Interviewer: What is the target, and where does the binder sit?

Designer: It is a bacterial [ribosomal protein bS18]-alanine N-acetyltransferase. The site spans a strand, a neighbouring helix and nearby loops, where a 71-residue minibinder pairs one of its own strands with the target's. The structures are computed rather than measured, as is every verdict on whether binding rises, falls or holds.

Interviewer: The target sequence is: MKEGDLPYILEIENVSFPNPWHEITFRGEIYNQPISYPFVIIFKPQKKIIGYLVFWQIKERMQINNIAIHPDYRRMGIAEAVLHQVLSEVRMGEIKFVTLEVRPSNIAARTLYNKLGFDVLGIKENYYHDPPEPALVMGKKL

The starting binder is: GTRRLNESPESEEVDKLSPEELMKRWEEMKAKLAKWLEEVRKGGDPEEVRKMEAEVRKMLLANIIVEQYKN

Structure prediction before any mutation:
């Protein structure tokens, strides 16, 4: 992910989440090294950004902070294929645990994470805003 | 520079194709995906479903780039 990608990423973000990340949040991820790993997903036939993945690595722990797929490319298994590949890659390194937060109302994301072998570990009250929801904390040992 | 996560023989083969050939392969892949989703919806044989899923995943990853940009 680079600065020039941001207009396309924000188009996806703004139609994907109830309280989308702002541009400054993505800029923080781009320039926050070594813990941040902001990836883009590019569709080769059209050289089009169709998604992104942002995760942190802190020692042996990975935290998925954001993932989205362009609306026209959803329900094809792209997010699943990307995450399956990413988790396979990081498992060969030092990462032992992966965690994330998700809105209980985000059924599509919860279904995806369950399929990838994540389990609910807990709940963070008063976590999300506009609208207010708790976060489900999900995790997977690698 | 650019870090790419999804290197494979399938990815390298796709990189040699024209945009028109890539779009044709994409339409063929969408047809396979539709068949896979139908089998999952019917509750098909778990082993056959896993094989179809792995094939679809390889074809999806071959048609996309998953990359990080590092300054």
């Amino acid at each position: 992910m680079k600065e020039g990608d941001l207009p396309y990423i924000l188009e996806i973000e703004n139609v994907s989440f109830p309280n989308p990340w702002h541009e400054i949040t993505f800029r923080g991820e781009i320039y926050n090294q070594p813990i941040s790993y902001p990836f883009v997903i590019i569709f080769k036939p059209q050289k089009k950004i169709i998604g992104y993945l942002v995760f942190w690595q802190i020692k042996e722990r990975m935290q998925i902070n954001n993932i989205a797929i362009h609306p026209d490319y959803r329900r094809m298994g792209i997010a699943e294929a990307v995450l399956h590949q990413v988790l396979s890659e990081v498992r060969m390194g030092e990462i032992k645990f992966v965690t994330l937060e998700v809105r209980p109302s985000n059924i599509a994301a919860r279904t995806l994470y369950n399929k990838l072998g994540f389990d609910v570990l807990g709940i963070k009250e008063n976590y999300y805003h506009d609208p207010p929801e708790p976060a489900l904390v999900m995790g997977k040992k690698l | 520079g650019t870090r790419r996560l999804n290197e494979s023989p399938e990815s390298e083969e796709v990189d040699k194709l024209s945009p028109e050939e890539l779009m044709k392969r994409w339409e063929e892949m969408k047809a396979k995906l539709a068949k896979w989703l139908e089998e999952v919806r019917k509750g098909g044989d778990p082993e056959e479903v896993r094989k179809m899923e792995a094939e679809v995943r390889k074809m999806l990853l071959a048609n996309i780039i998953v990359e990080q940009y590092k300054n």

Each round edits the parent sequence, the best binder so far. Is R3I + Y69F tolerated without loss of affinity?

Designer: Binder R3 grazes target Y37 and F39, and Y69 rests on target K2. No, predicted affinity falls sharply. No reliable pose emerges, so contacts cannot show which edit matters.

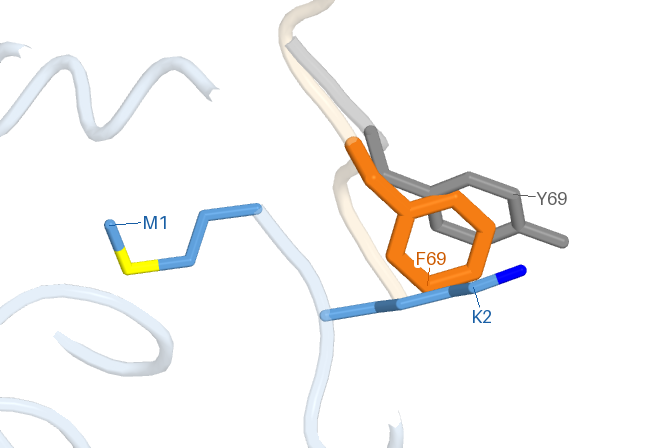
Y69F beside target M1 and K2, with the old side chain gray, the new one orange and target residues blue. Dashes in these pictures mark polar contacts in a single prediction; the text follows the consensus of the predictions, so the two can differ.

Interviewer: What is the expected effect of S11Y + W26I?

Designer: Binder S11 hydrogen-bonds to target K44, while W26 lies against target F43 and M76. The pair is expected to diminish binding greatly, leaving the placement uncertain. Tyrosine may crowd a small polar site, or isoleucine may underfill tryptophan's space.

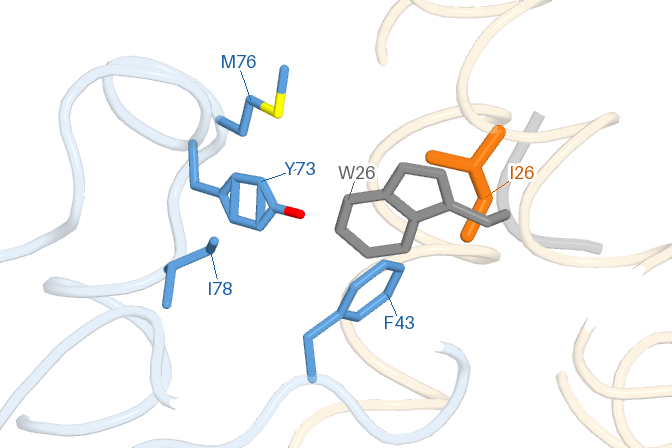
W26I near target F43, M76 and I78.

Interviewer: How is binding affected by Q68R?

Designer: Binder Q68 leans on target F39. The prediction is strongly negative, with no dependable pose. A longer, charged side chain may fit poorly beside that ring.

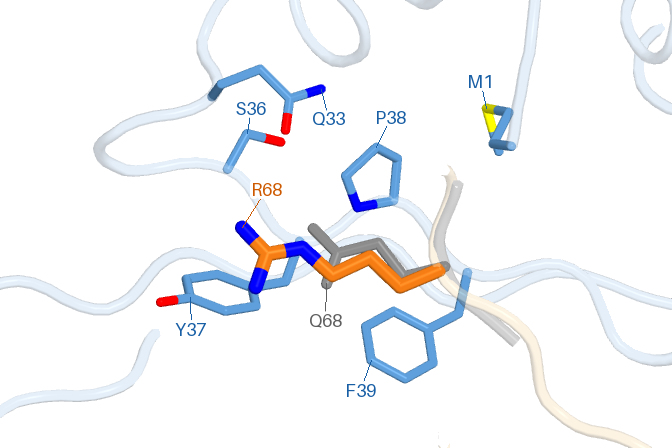
Q68R near target Y37, P38 and F39.

Interviewer: Up, down or flat after L61I + A62S?

Designer: Binder L61 contacts target A81 and Q85, and A62's backbone hydrogen-bonds to target K44. Far down, by prediction, and the complex is unresolved. Both replacements favor helices less, which could unsettle this end of the binder's third helix.

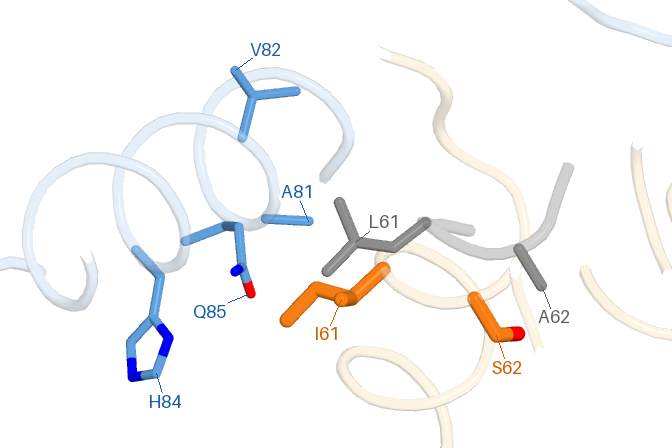
L61I + A62S laid onto the parent's pose, near target A81, V82, H84 and Q85.

Interviewer: Is L33R tolerated?

Designer: Binder L33, in the second helix, touches target M76. Yes, and predicted affinity even improves greatly. Arginine keeps that contact and hydrogen-bonds to the backbone of target R75 and M76. Its long stem probably substitutes for leucine while its tip secures the loop. Elsewhere, binder W26 gains target I78 and binder I64 gains target F43, though binder E53 loses its salt bridge to target K115. This becomes the parent sequence.

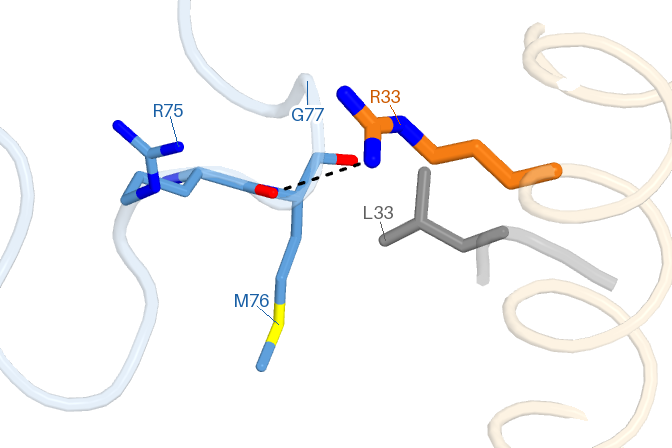
L33R beside target R75, M76 and G77.

Interviewer: What should M23W + I64E do to binding?

Designer: Binder M23 sits against target F43 and P45, and I64 against target I41 and F43. Expect much weaker binding, without a credible pose. Burying a charge among hydrophobic residues is a plausible cost, though tryptophan's bulk could contribute.

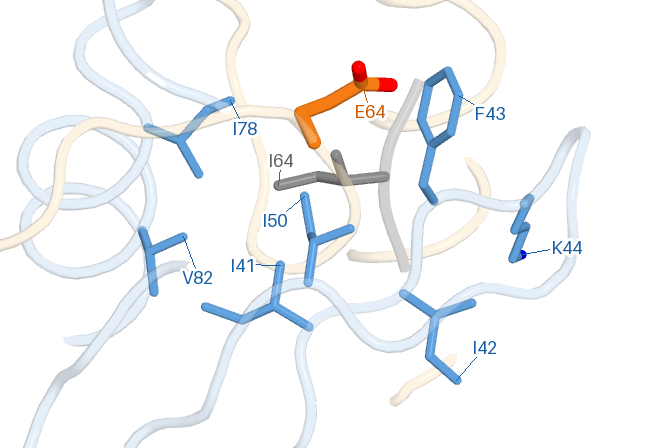
I64E among target I41, F43, I78 and V82.

Interviewer: How does binding respond to L22D + Q68S?

Designer: Binder L22 touches target K44 and P45, and Q68 meets target F39. Negatively, in the prediction. Aspartate keeps only target P45, while serine retains F39 and hydrogen-bonds to target P38's backbone. Further hydrogen bonds appear elsewhere, but perhaps cannot repay the reduced packing of shorter side chains.

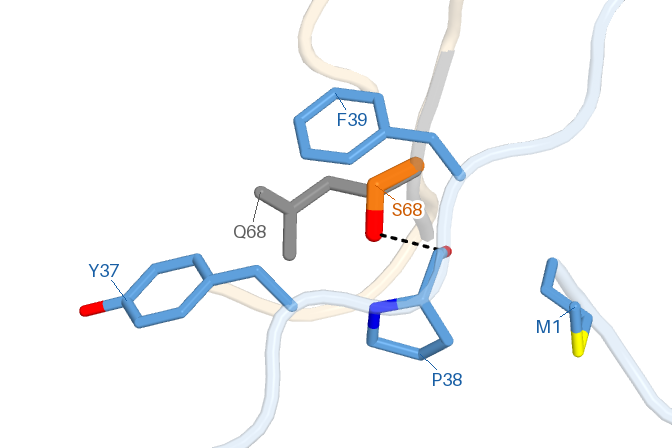
Q68S beside target Y37, P38 and F39.

Interviewer: Up, down or flat with I64D + N71S?

Designer: Binder I64 nestles against target I41 and F43, while terminal N71 only brushes target Q33. Predicted binding is far down, with no settled placement. As with glutamate, an acid at position 64 probably suits this nonpolar patch poorly.

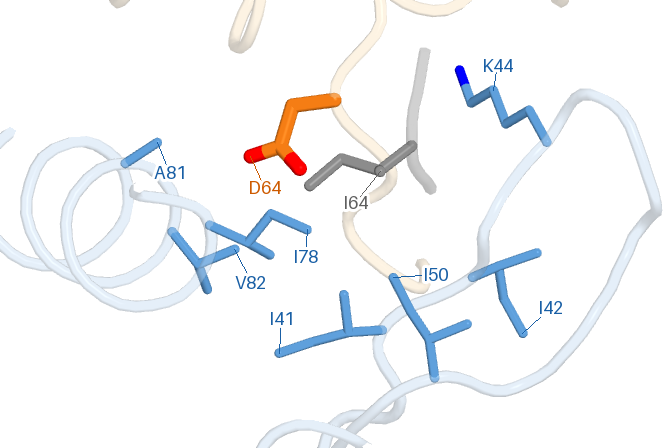
I64D among target I41, I78 and V82.

Interviewer: Does affinity survive S11E + Q68L?

Designer: Binder S11 hydrogen-bonds to target K44, and Q68 contacts target F39. No, computed affinity drops steeply. Leucine spreads across target Y37, P38 and F39, but glutamate finds no lasting partner and the binder shifts. Losing serine's hydrogen bonds may outweigh the added packing.

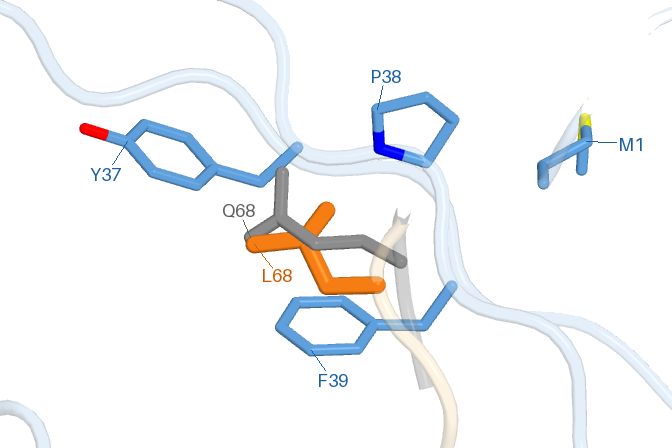
Q68L beside target Y37, P38 and F39.

Interviewer: What is expected from L60I?

Designer: Binder L60 covers target G77, I78 and A81. Essentially no effect on binding is expected. Isoleucine reaches the same residues, suggesting that either hydrophobic shape serves. The parent sequence keeps leucine.

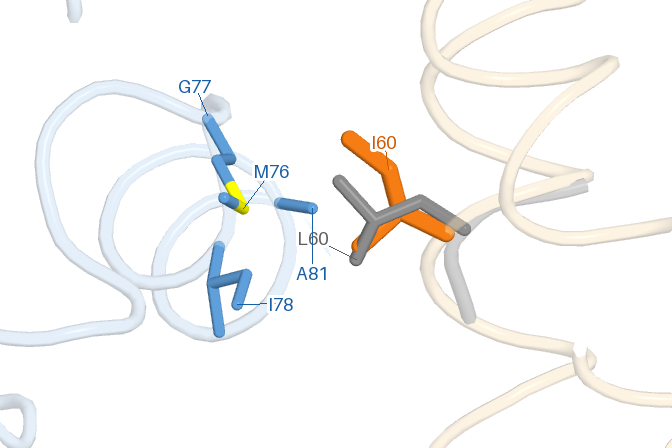
L60I against target G77, I78 and A81.

Interviewer: How is binding affected by W26F + I64W?

Designer: Binder W26 spans target F43, M76 and I78, and I64 meets target I41 and F43. Very negatively, by prediction, and no trustworthy pose results. Both replacements are hydrophobic, so size and shape probably matter at one or both positions.

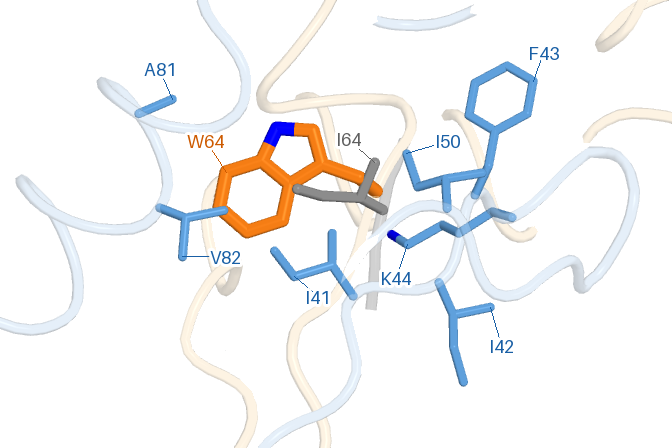
I64W among target I41, F43 and V82.

Interviewer: Up, down or flat after L61S + Y69D?

Designer: Binder L61 rests on target A81 and Q85, and Y69 on target K2. Modelled binding goes sharply down. Aspartate still reaches target K2, but serine scarcely meets A81, and binder I64 loses target F43. Thinner packing against the target helix is a likely contributor.

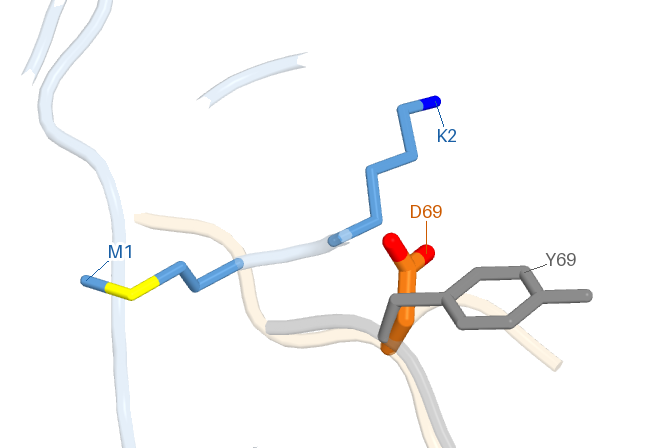
Y69D beside target M1 and K2.

Interviewer: Is L5F + M23L tolerated without loss?

Designer: Binder L5, in a loop, contacts target F39 and V86, and M23 contacts target F43 and P45. No, predicted affinity declines. Those contacts persist and phenylalanine adds target E89, while binder S11 loses its backbone hydrogen bond to target K44. The contacts offer no clear explanation.

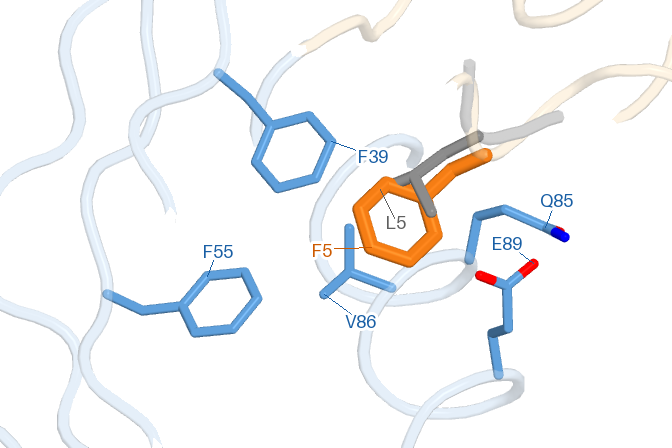
L5F near target F39, V86 and E89.

Interviewer: What is the expected effect of K30G + L60Q?

Designer: Binder K30 lies along target M76, and L60 over target G77, I78 and A81. Binding is expected to weaken greatly. Glycine holds no stable contact, glutamine keeps target A81 and hydrogen-bonds to M76's backbone, and the binder moves. Glycine may loosen its helix, while glutamine sacrifices hydrophobic coverage.

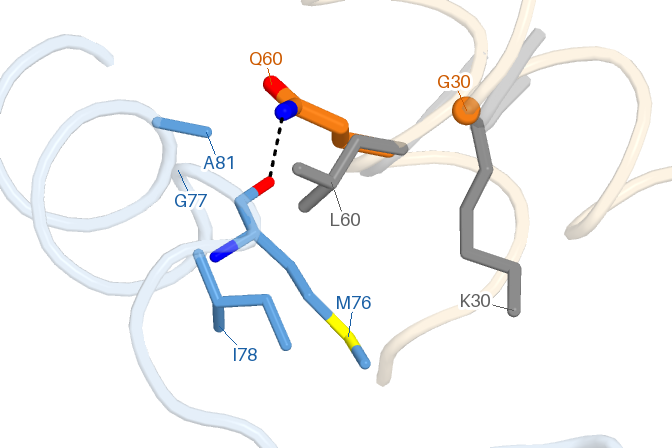
K30G + L60Q near target M76, G77, I78 and A81.

Interviewer: How does binding fare with I65V + E67D?

Designer: Binder I65 and E67 pair backbone to backbone with target I42 and V40, and lean on target K44 and I42, respectively. Much worse, in the prediction. The pairing survives, but aspartate no longer touches target I42, and binder W26 loses target I78. Side-chain reach seems to matter alongside strand pairing.

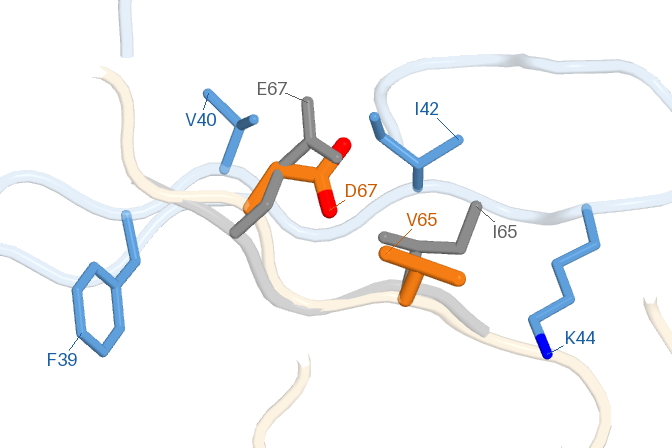
I65V + E67D along target V40, I42 and K44.

Interviewer: Up, down or flat after L22Q + K70R?

Designer: Binder L22 contacts target K44 and P45, while K70 just skims target Q33. Predicted binding is far up. Glutamine preserves leucine's contacts, and arginine settles against target Q33 and Y37. Its flat, charged tip may suit the aromatic ring, though neither edit is tested alone. Both enter the parent sequence.

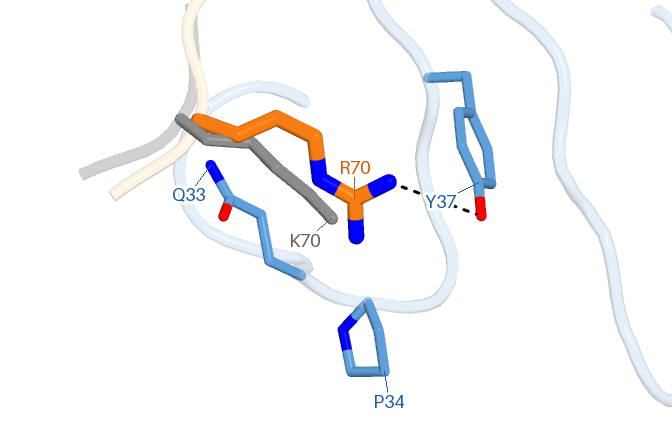
K70R beside target Q33, P34 and Y37.

Interviewer: Is R3Y + Q22R tolerated?

Designer: Binder R3 now forms a salt bridge with target E89, and Q22 touches target K44 and P45. No, predicted affinity falls. Tyrosine gives up the bridge and hardly reaches target F39. Arginine retains glutamine's contacts but brings positive charge near target K44. Either change could be responsible.

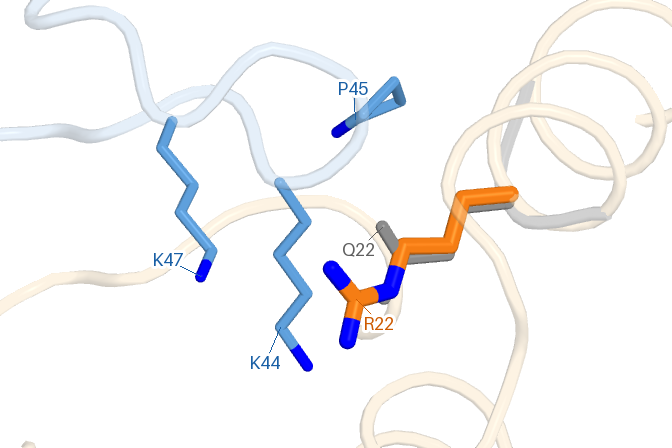
Q22R near target K44, P45 and K47.

Interviewer: Which design ranks highest overall?

Designer: The one carrying L22Q + L33R + K70R, predicted to bind far better than the start, with a confidently modelled interface: GTRRLNESPESEEVDKLSPEEQMKRWEEMKAKRAKWLEEVRKGGDPEEVRKMEAEVRKMLLANIIVEQYRN

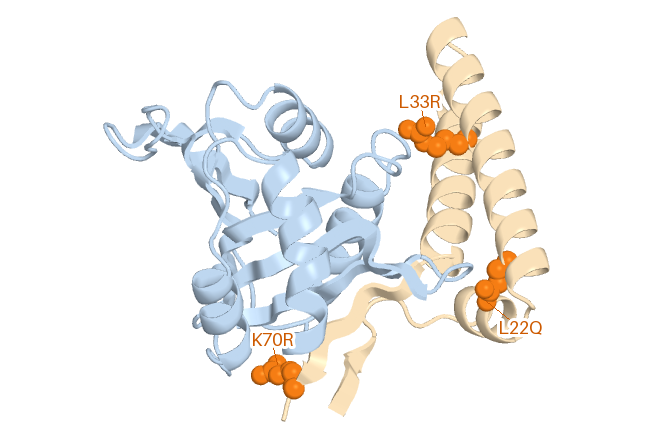
The whole final complex, with the target pale blue, the binder pale orange and the side chains of L22Q + L33R + K70R as orange spheres.

Interviewer: What does this target want from a binder?

Designer: The predictions favor a strand paired with target V40 and I42 through binder E67 and I65, flanked by well-fitted hydrophobic side chains. Binder M23, W26 and I64 gather around target F43, while L61 and either leucine or isoleucine at 60 cover the target helix.

Around that core, they favor polar partners: binder S11 and D15 for target K44, glutamine at binder 22 and 68, and arginine at binder 3, 33 and 70, reaching target E89, the R75 and M76 backbone, and Y37, respectively. Binder R33 and Q68 have the most direct support, from single edits.

They disfavor arginine at binder 68 and, on the less certain evidence of paired edits, acids or tryptophan at 64, larger residues at 11, charges at 22, and smaller side chains at 26, 61 or 67. Extra contacts alone do not ensure better predicted binding, especially when existing packing or hydrogen bonds are given up.